# Replacements in a minibinder against a PemK/MazF family toxin

The binder covered a surface of loops, strands and helices on a type II toxin-antitoxin system PemK/MazF family toxin from Bacteroidota. Hydrophobic side chains made up much of that surface, with polar and charged ones among them. All structures and binding outcomes here were computed predictions, not measurements.

Target sequence: MVINQYDVALVSSEPTAGGDVRPPRPCVIISPNEMNRQVDTLVVAPMTVTSKSYPSRVPVRSNGHTGWVVLDQIRTVDRQQVSQVLGRLSQDETDEIKQVIKELFVD

Starting binder, 66 residues with two helices: MSEEEREEIKRRLSRFMAELIKELEALADELEEKYPGDEEAEEIVSTFRQKVANLSMSFRDFLDRN

This is the structural model for those sequences.
Amino acid sequence: MVINQYDVALVSSEPTAGGDVRPPRPCVIISPNEMNRQVDTLVVAPMTVTSKSYPSRVPVRSNGHTGWVVLDQIRTVDRQQVSQVLGRLSQDETDEIKQVIKELFVD
Amino acid sequence: MSEEEREEIKRRLSRFMAELIKELEALADELEEKYPGDEEAEEIVSTFRQKVANLSMSFRDFLDRN
């Protein structure tokens, strides 16, 4: 499976101490393609449907609905936790993320 | 892949991660400053700083292995 920076992907969570398995959650791939193609670890930010407008949250549209990329919940995941690539963010959306997290390199 | 190519990739990834962590820490500081007394924002900042610390540790572990 090809995983590129700024893809929207379904990512499973790690089991909790109680063995609870949550459904996969949509996340945006933040890590650069050099990382995505060379190592098993990815950096992702989850998406949510509702949020206040915090500086760490970037509005996005998905299927006609407004959502948010939640940069304050950024984390590493194993590549094997990605079950599906759903699509990509628009150029405007990626540009806004880049303004929030300045000087992230380009592919 | 040559050793030189592997080291260059590690160098580029290290630069990316260092800049990312720096920007995330600055973003957590901004959030904390802009929303004093906001209970939701305080919880977000607390979790955010933990996530940044975890990210830094995970990447250090990656570099030590590779």

Each variant was built on and compared with the current lead, initially the starting design. All replacements were in the binder.

## L24F and L27H

These helix 1 replacements were predicted to be severely damaging. L24 had rested against target I74, and L27 against target P55, S56 and V100. The variant could not be placed reliably, perhaps because rings fitted poorly where leucines had sat.

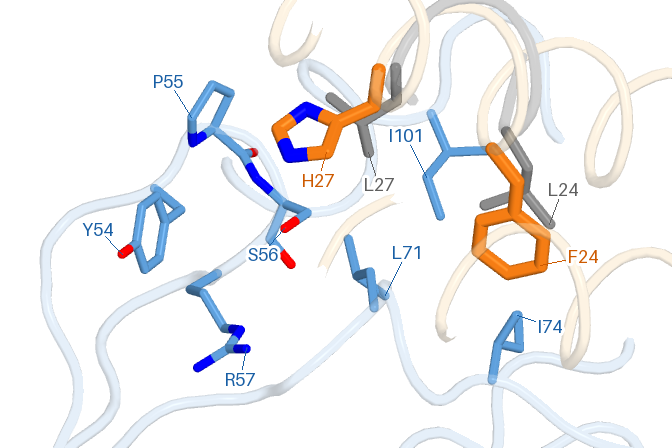
L27H and L24F laid onto the earlier pose near target P55, S56 and I74, with old side chains gray, new ones orange and target residues blue. In every panel, a dashed line is a polar contact in that particular model; a bond that most other predictions lack is treated as absent in the text.

## F48L and L55K

The prediction for this helix 2 pair was heavily damaging. F48 had lain against target D72 and L55 against target V43, and no dependable pose remained. Losing a ring or bringing a charge beside valine could each have contributed.

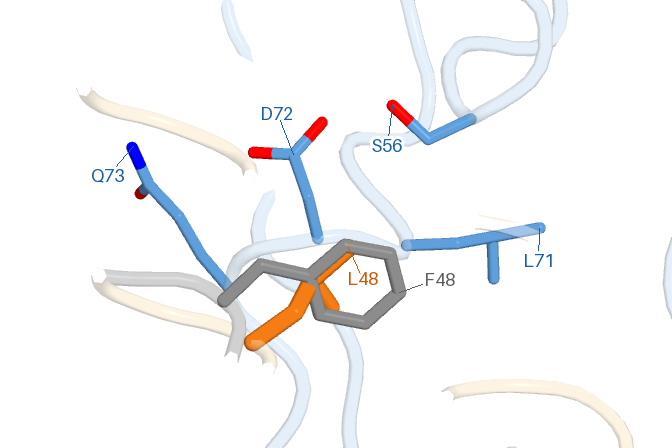
F48L laid onto the earlier pose near target L71, D72 and Q73.

## E23D, L27S and A41M

Together these were predicted to be damaging. E23 had reached target I101 and K102, while A41 in helix 2 had only grazed target Y54. The new pose was uncertain, but shortening positions 23 and 27 plausibly removed useful packing.

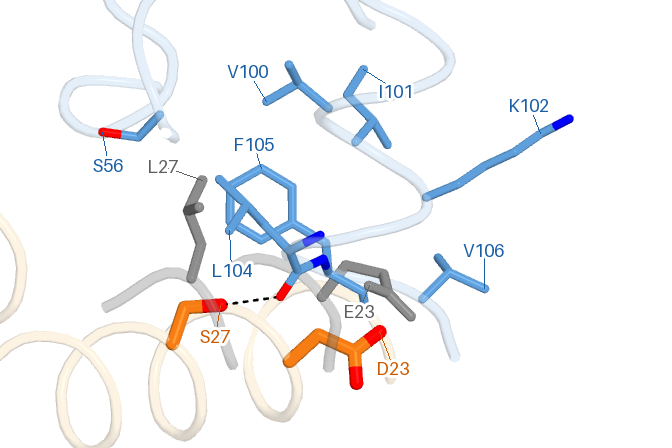
L27S and E23D near target S56, V100, I101 and K102.

## E30A and K51H

This pair was predicted to be advantageous and became the current lead. In helix 1, alanine gave up the glutamate's contact with target P55. In helix 2, K51 had skimmed target D72, Q73 and I74, whereas histidine settled against Q73. A compact ring may have suited that polar strip, though neither replacement was tried alone.

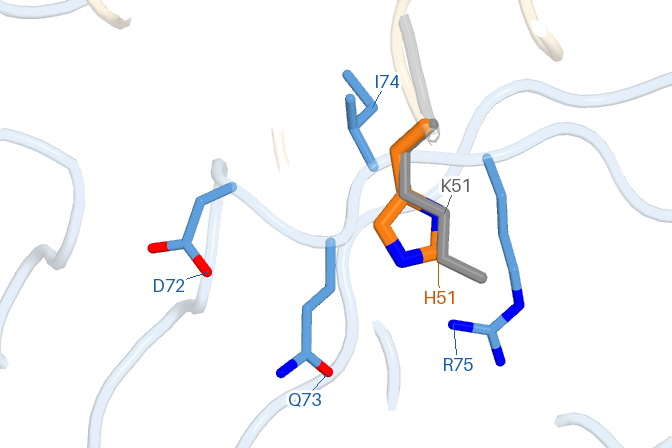
K51H beside target D72, Q73 and I74.

## R12N and L55I

These were predicted to be tolerated, with essentially no change, and were not kept. Asparagine in helix 1 exchanged arginine's salt bridge to target E34 for a hydrogen bond. Position 55 moved from target V43 to I74, R75 and T76, while binder E40 lost contact with target Y54. Gains and losses may have balanced.

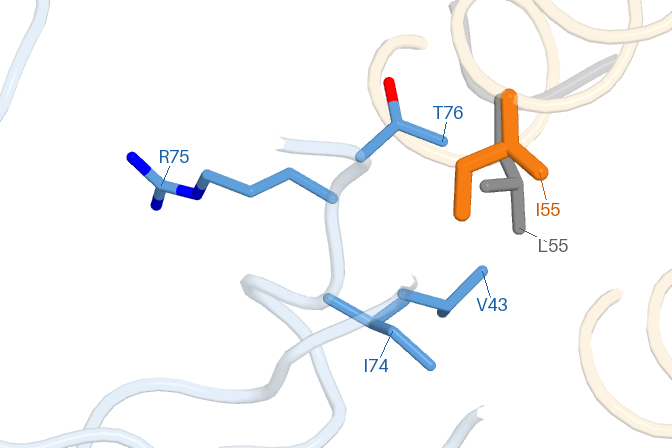
L55I among target V43, I74, R75 and T76.

## E40G, I44E and F48A

This helix 2 variant was predicted to be very damaging. E40 had formed a salt bridge with target K52 and a hydrogen bond with Y54, and I44 had lain against target Y54 and D72. No reliable pose emerged. Likely causes included the lost side chains at 40 and 48 and a new negative charge near target D72.

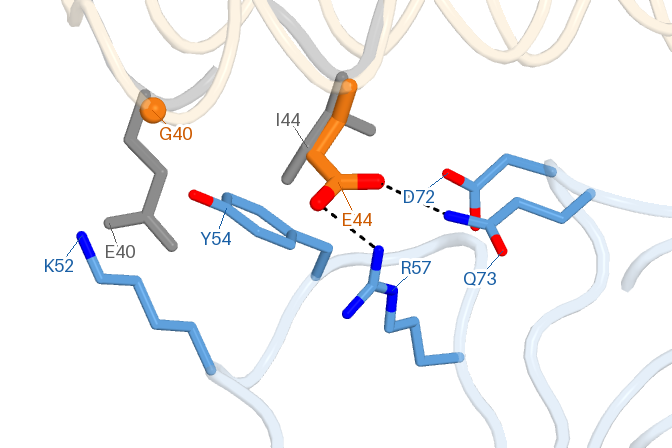
I44E and E40G near target K52, Y54 and D72.

## R12K and L13F

An advantageous prediction made this helix 1 pair the current lead. Lysine stayed against target E34 without the salt bridge, and phenylalanine kept leucine's contact with target M35. Binder F16 additionally reached target I30 and V43, while L55 left V43. The closer hydrophobic fit around F16 may have explained the gain.

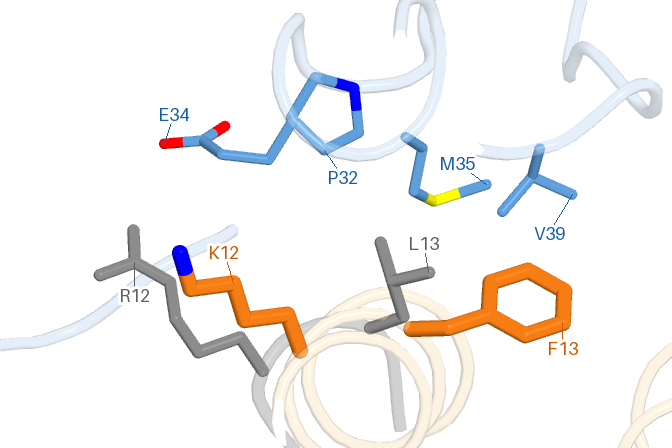
L13F and R12K near target E34 and M35.

## F13V, E33R and K34E

These helix 1 replacements were also predicted to be advantageous, and all were carried forward. Valine still met target M35, so that contact did not require a ring. Position 33 stayed off the target, and binder position 34 brushed target P55 as before. The contacts did not explain the improvement.

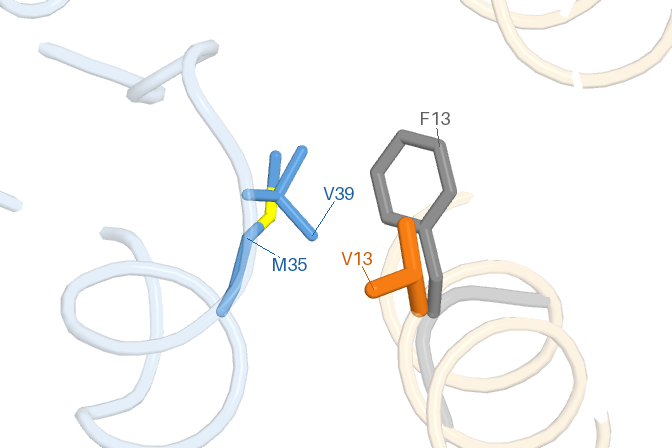
F13V beside target M35 and V39.

## K12N, L20M and H51W

The combination was predicted to be strongly damaging. K12 had touched target E34, L20 in helix 1 had met target I74 and L104, and H51 had met target Q73. The variant's placement was unresolved. Asparagine at 12 had appeared in a tolerated variant, casting more suspicion on the flexible methionine or bulky tryptophan.

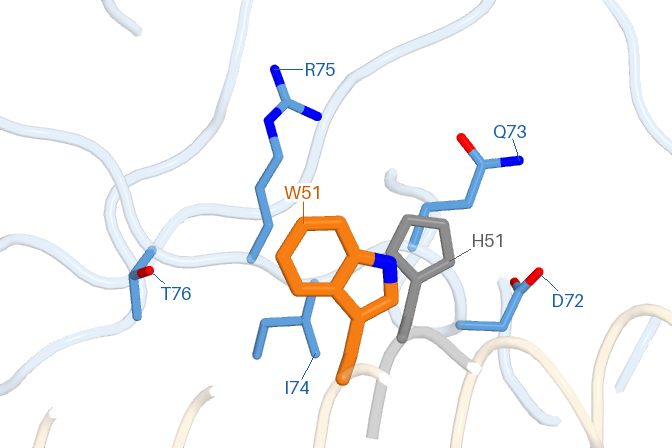
H51W near target Q73, I74 and R75.

## E34L and A41S

Here the predicted effect was severely damaging. Binder E34 and A41 lost their faint contacts with target P55 and Y54, respectively. The pose shifted, taking F16 away from target I30 and V43, and L20 away from target L104. Peripheral changes had apparently disturbed the central hydrophobic packing.

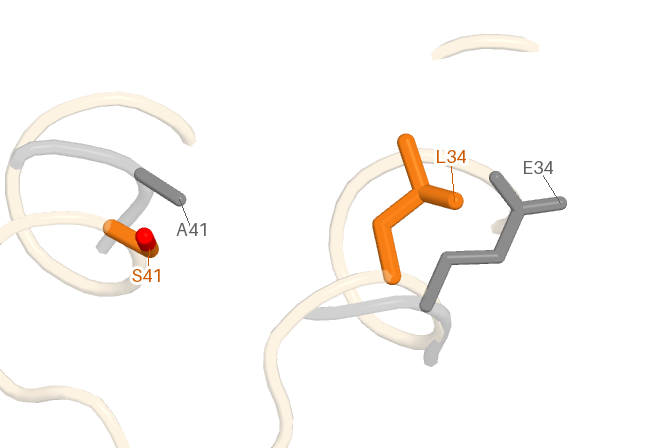
A41S and E34L, with the old binder laid onto the new pose and no target residue close enough to draw.

## I9L, A26K and S46R

This set was predicted to be advantageous and became the current lead. Leucine, early in helix 1, kept the contact with target Q38 and added V39, perhaps because its branching reached further across that patch. K26 and R46, one in each helix, made no lasting target contact, but indirect contributions remained possible.

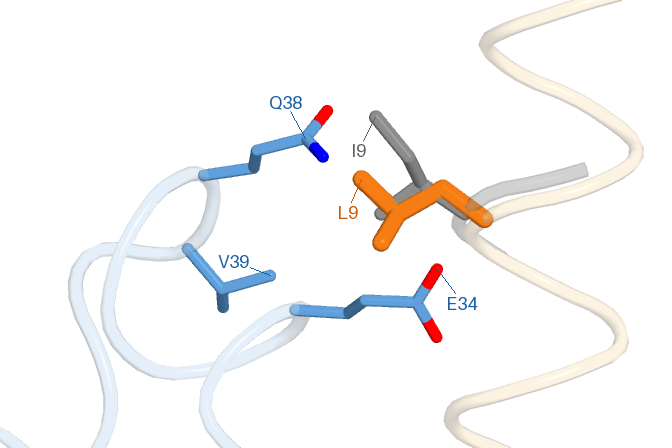
I9L beside target Q38 and V39.

## L20V, E23Q and D38E

These were predicted to be highly damaging. L20 had touched target I74 and I101, whereas the shorter valine met L104 instead. Glutamine retained target I101 and K102 but removed a negative charge near that lysine. Loop position 38 only grazed the target, and binder K12 lost the salt bridge it had by then formed with target E34. Both packing and charge pairing may have suffered.

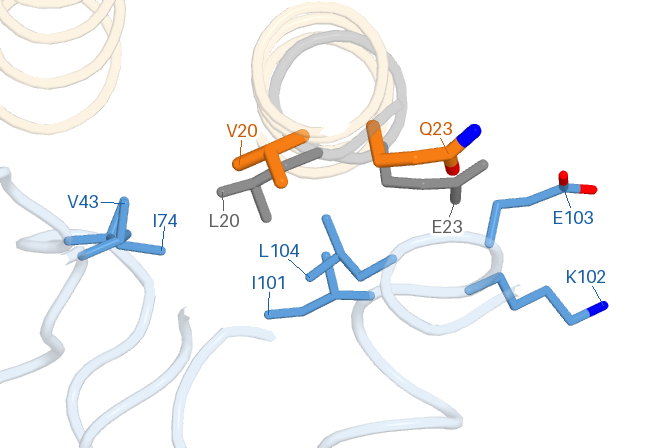
E23Q and L20V near target I74, I101, K102 and L104.

## T47D, F48L and R60M

A heavily damaging prediction followed these helix 2 replacements. Leucine still met target D72, with less surface to offer than phenylalanine. D47 came just within reach of the same aspartate, where like charges could repel. Position 60 remained off the target, and a new contact between binder D38 and target Y54 evidently did not compensate.

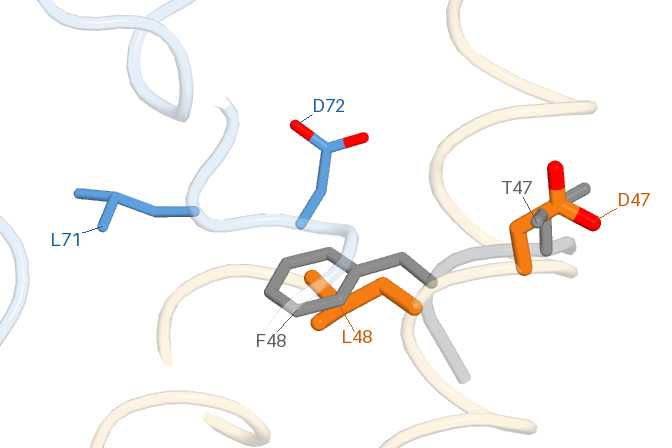
F48L and T47D near target L71 and D72.

## T47D and F48L

This pair was predicted to be damaging, though less so than with R60M included. L48 again met target D72, while D47 made no persistent contact. The comparison suggested that R60M had added harm indirectly, and the remaining loss was consistent with a preference for the ring at 48.

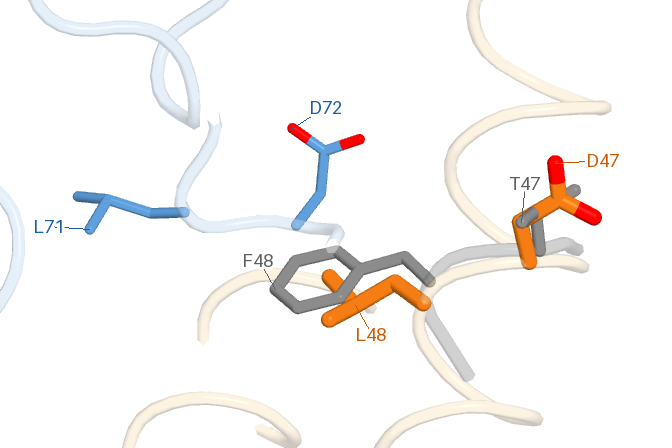
F48L and T47D, without R60M, beside target L71 and D72.

## E25L and V45I

The pair was predicted to be very damaging. Neither position, one in each helix, held a target contact before or after. Yet binder K12 lost its salt bridge to target E34, and binder E40 its packing against target Y54. Altered packing between the helices was a possible cause.

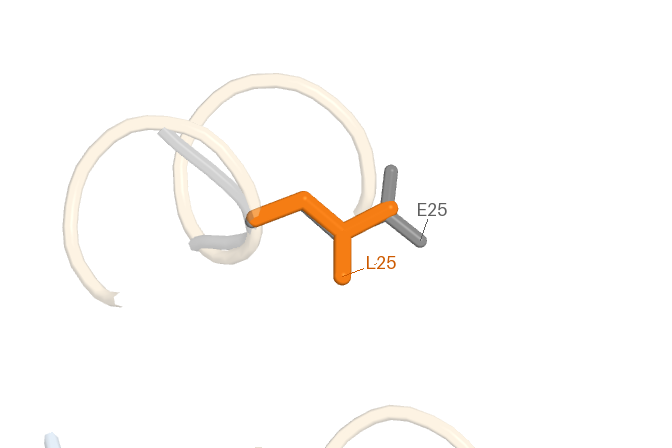
E25L, with no target residue close enough to draw.

## V13I, L24D and F62L

These were predicted to be severely damaging. Position 13 lost target M35 and position 24 lost target I74, a poor neighbour for aspartate. In helix 2, L62 kept target V39 and added T41. Binder L9 moved from target Q38 to M35, and F16 lost target S31 and P32. New polar bonds from the binder's loop to target K52 and S53 apparently could not offset the lost packing.

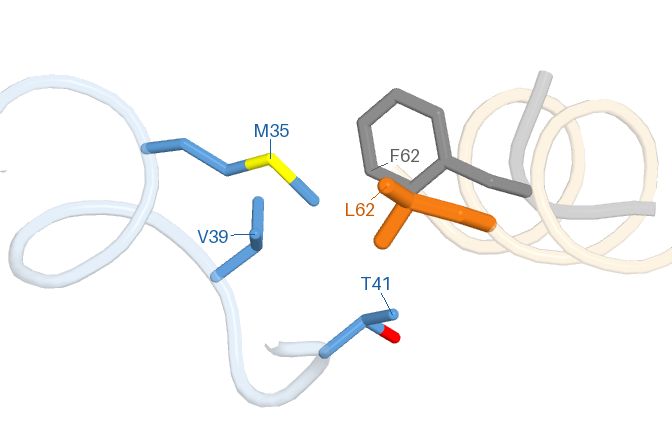
F62L near target M35, V39 and T41.

## L31V and D38Y

The predicted result was strongly damaging. L31 in helix 1 had covered target Y54 and P55, while loop residue D38 had just brushed Y54. No trustworthy pose was found. Valine may have been too short, or tyrosine too bulky.

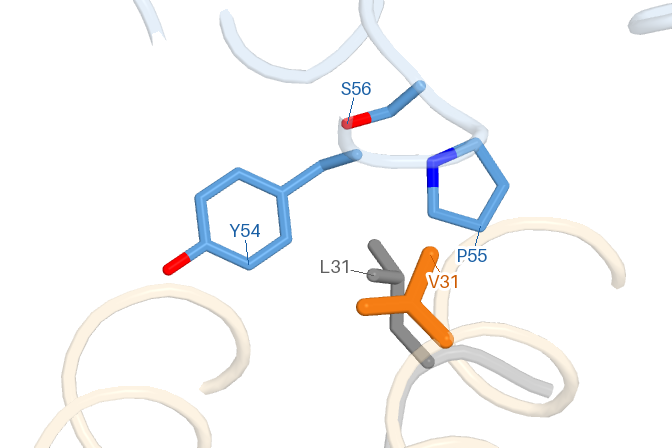
L31V laid onto the earlier pose near target Y54, P55 and S56.

## The resulting design

The best design was the lead established by I9L, A26K and S46R, which also carried R12K, L13V, E30A, E33R, K34E and K51H. It was predicted to bind far better than the start, with a confidently modelled interface.

Final sequence: MSEEEREELKRKVSRFMAELIKELEKLADALEREYPGDEEAEEIVRTFRQHVANLSMSFRDFLDRN

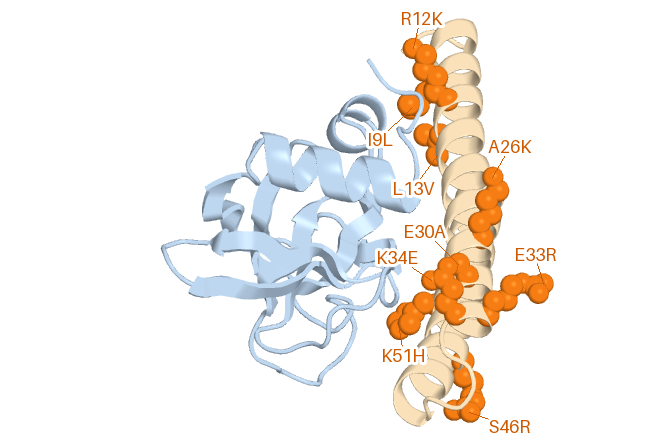
The final complex, with the target pale blue, the binder pale orange and side chains that differ from the start as orange spheres.

## What the predictions favored

The predictions favored a hydrophobic stripe along binder helix 1. L9 met target Q38 and V39, V13 met M35, and F16 spread over I30, P32, M35, V43 and L104. Leucines at 20, 24, 27 and 31 continued across target I101, I74, V100, P55 and Y54. In helix 2, the favored design used I44 against target Y54 and D72, F48 against D72, H51 against Q73 and F62 against V39.

Complementary charges flanked this packing: binder K12 paired with target E34, binder E40 paired with target K52, and binder E23 lay against target K102. Positions 12, 13 and 55 each accepted an alternative side chain in at least one combination.

The predictions disfavored variants that shortened, enlarged or charged the stripe's leucines, removed the ring at 48, or added acidic residues near target D72. Changes with little direct contact could also be costly, as with E25L and V45I. Since every variant combined replacements, these preferences remained inferences for any single position.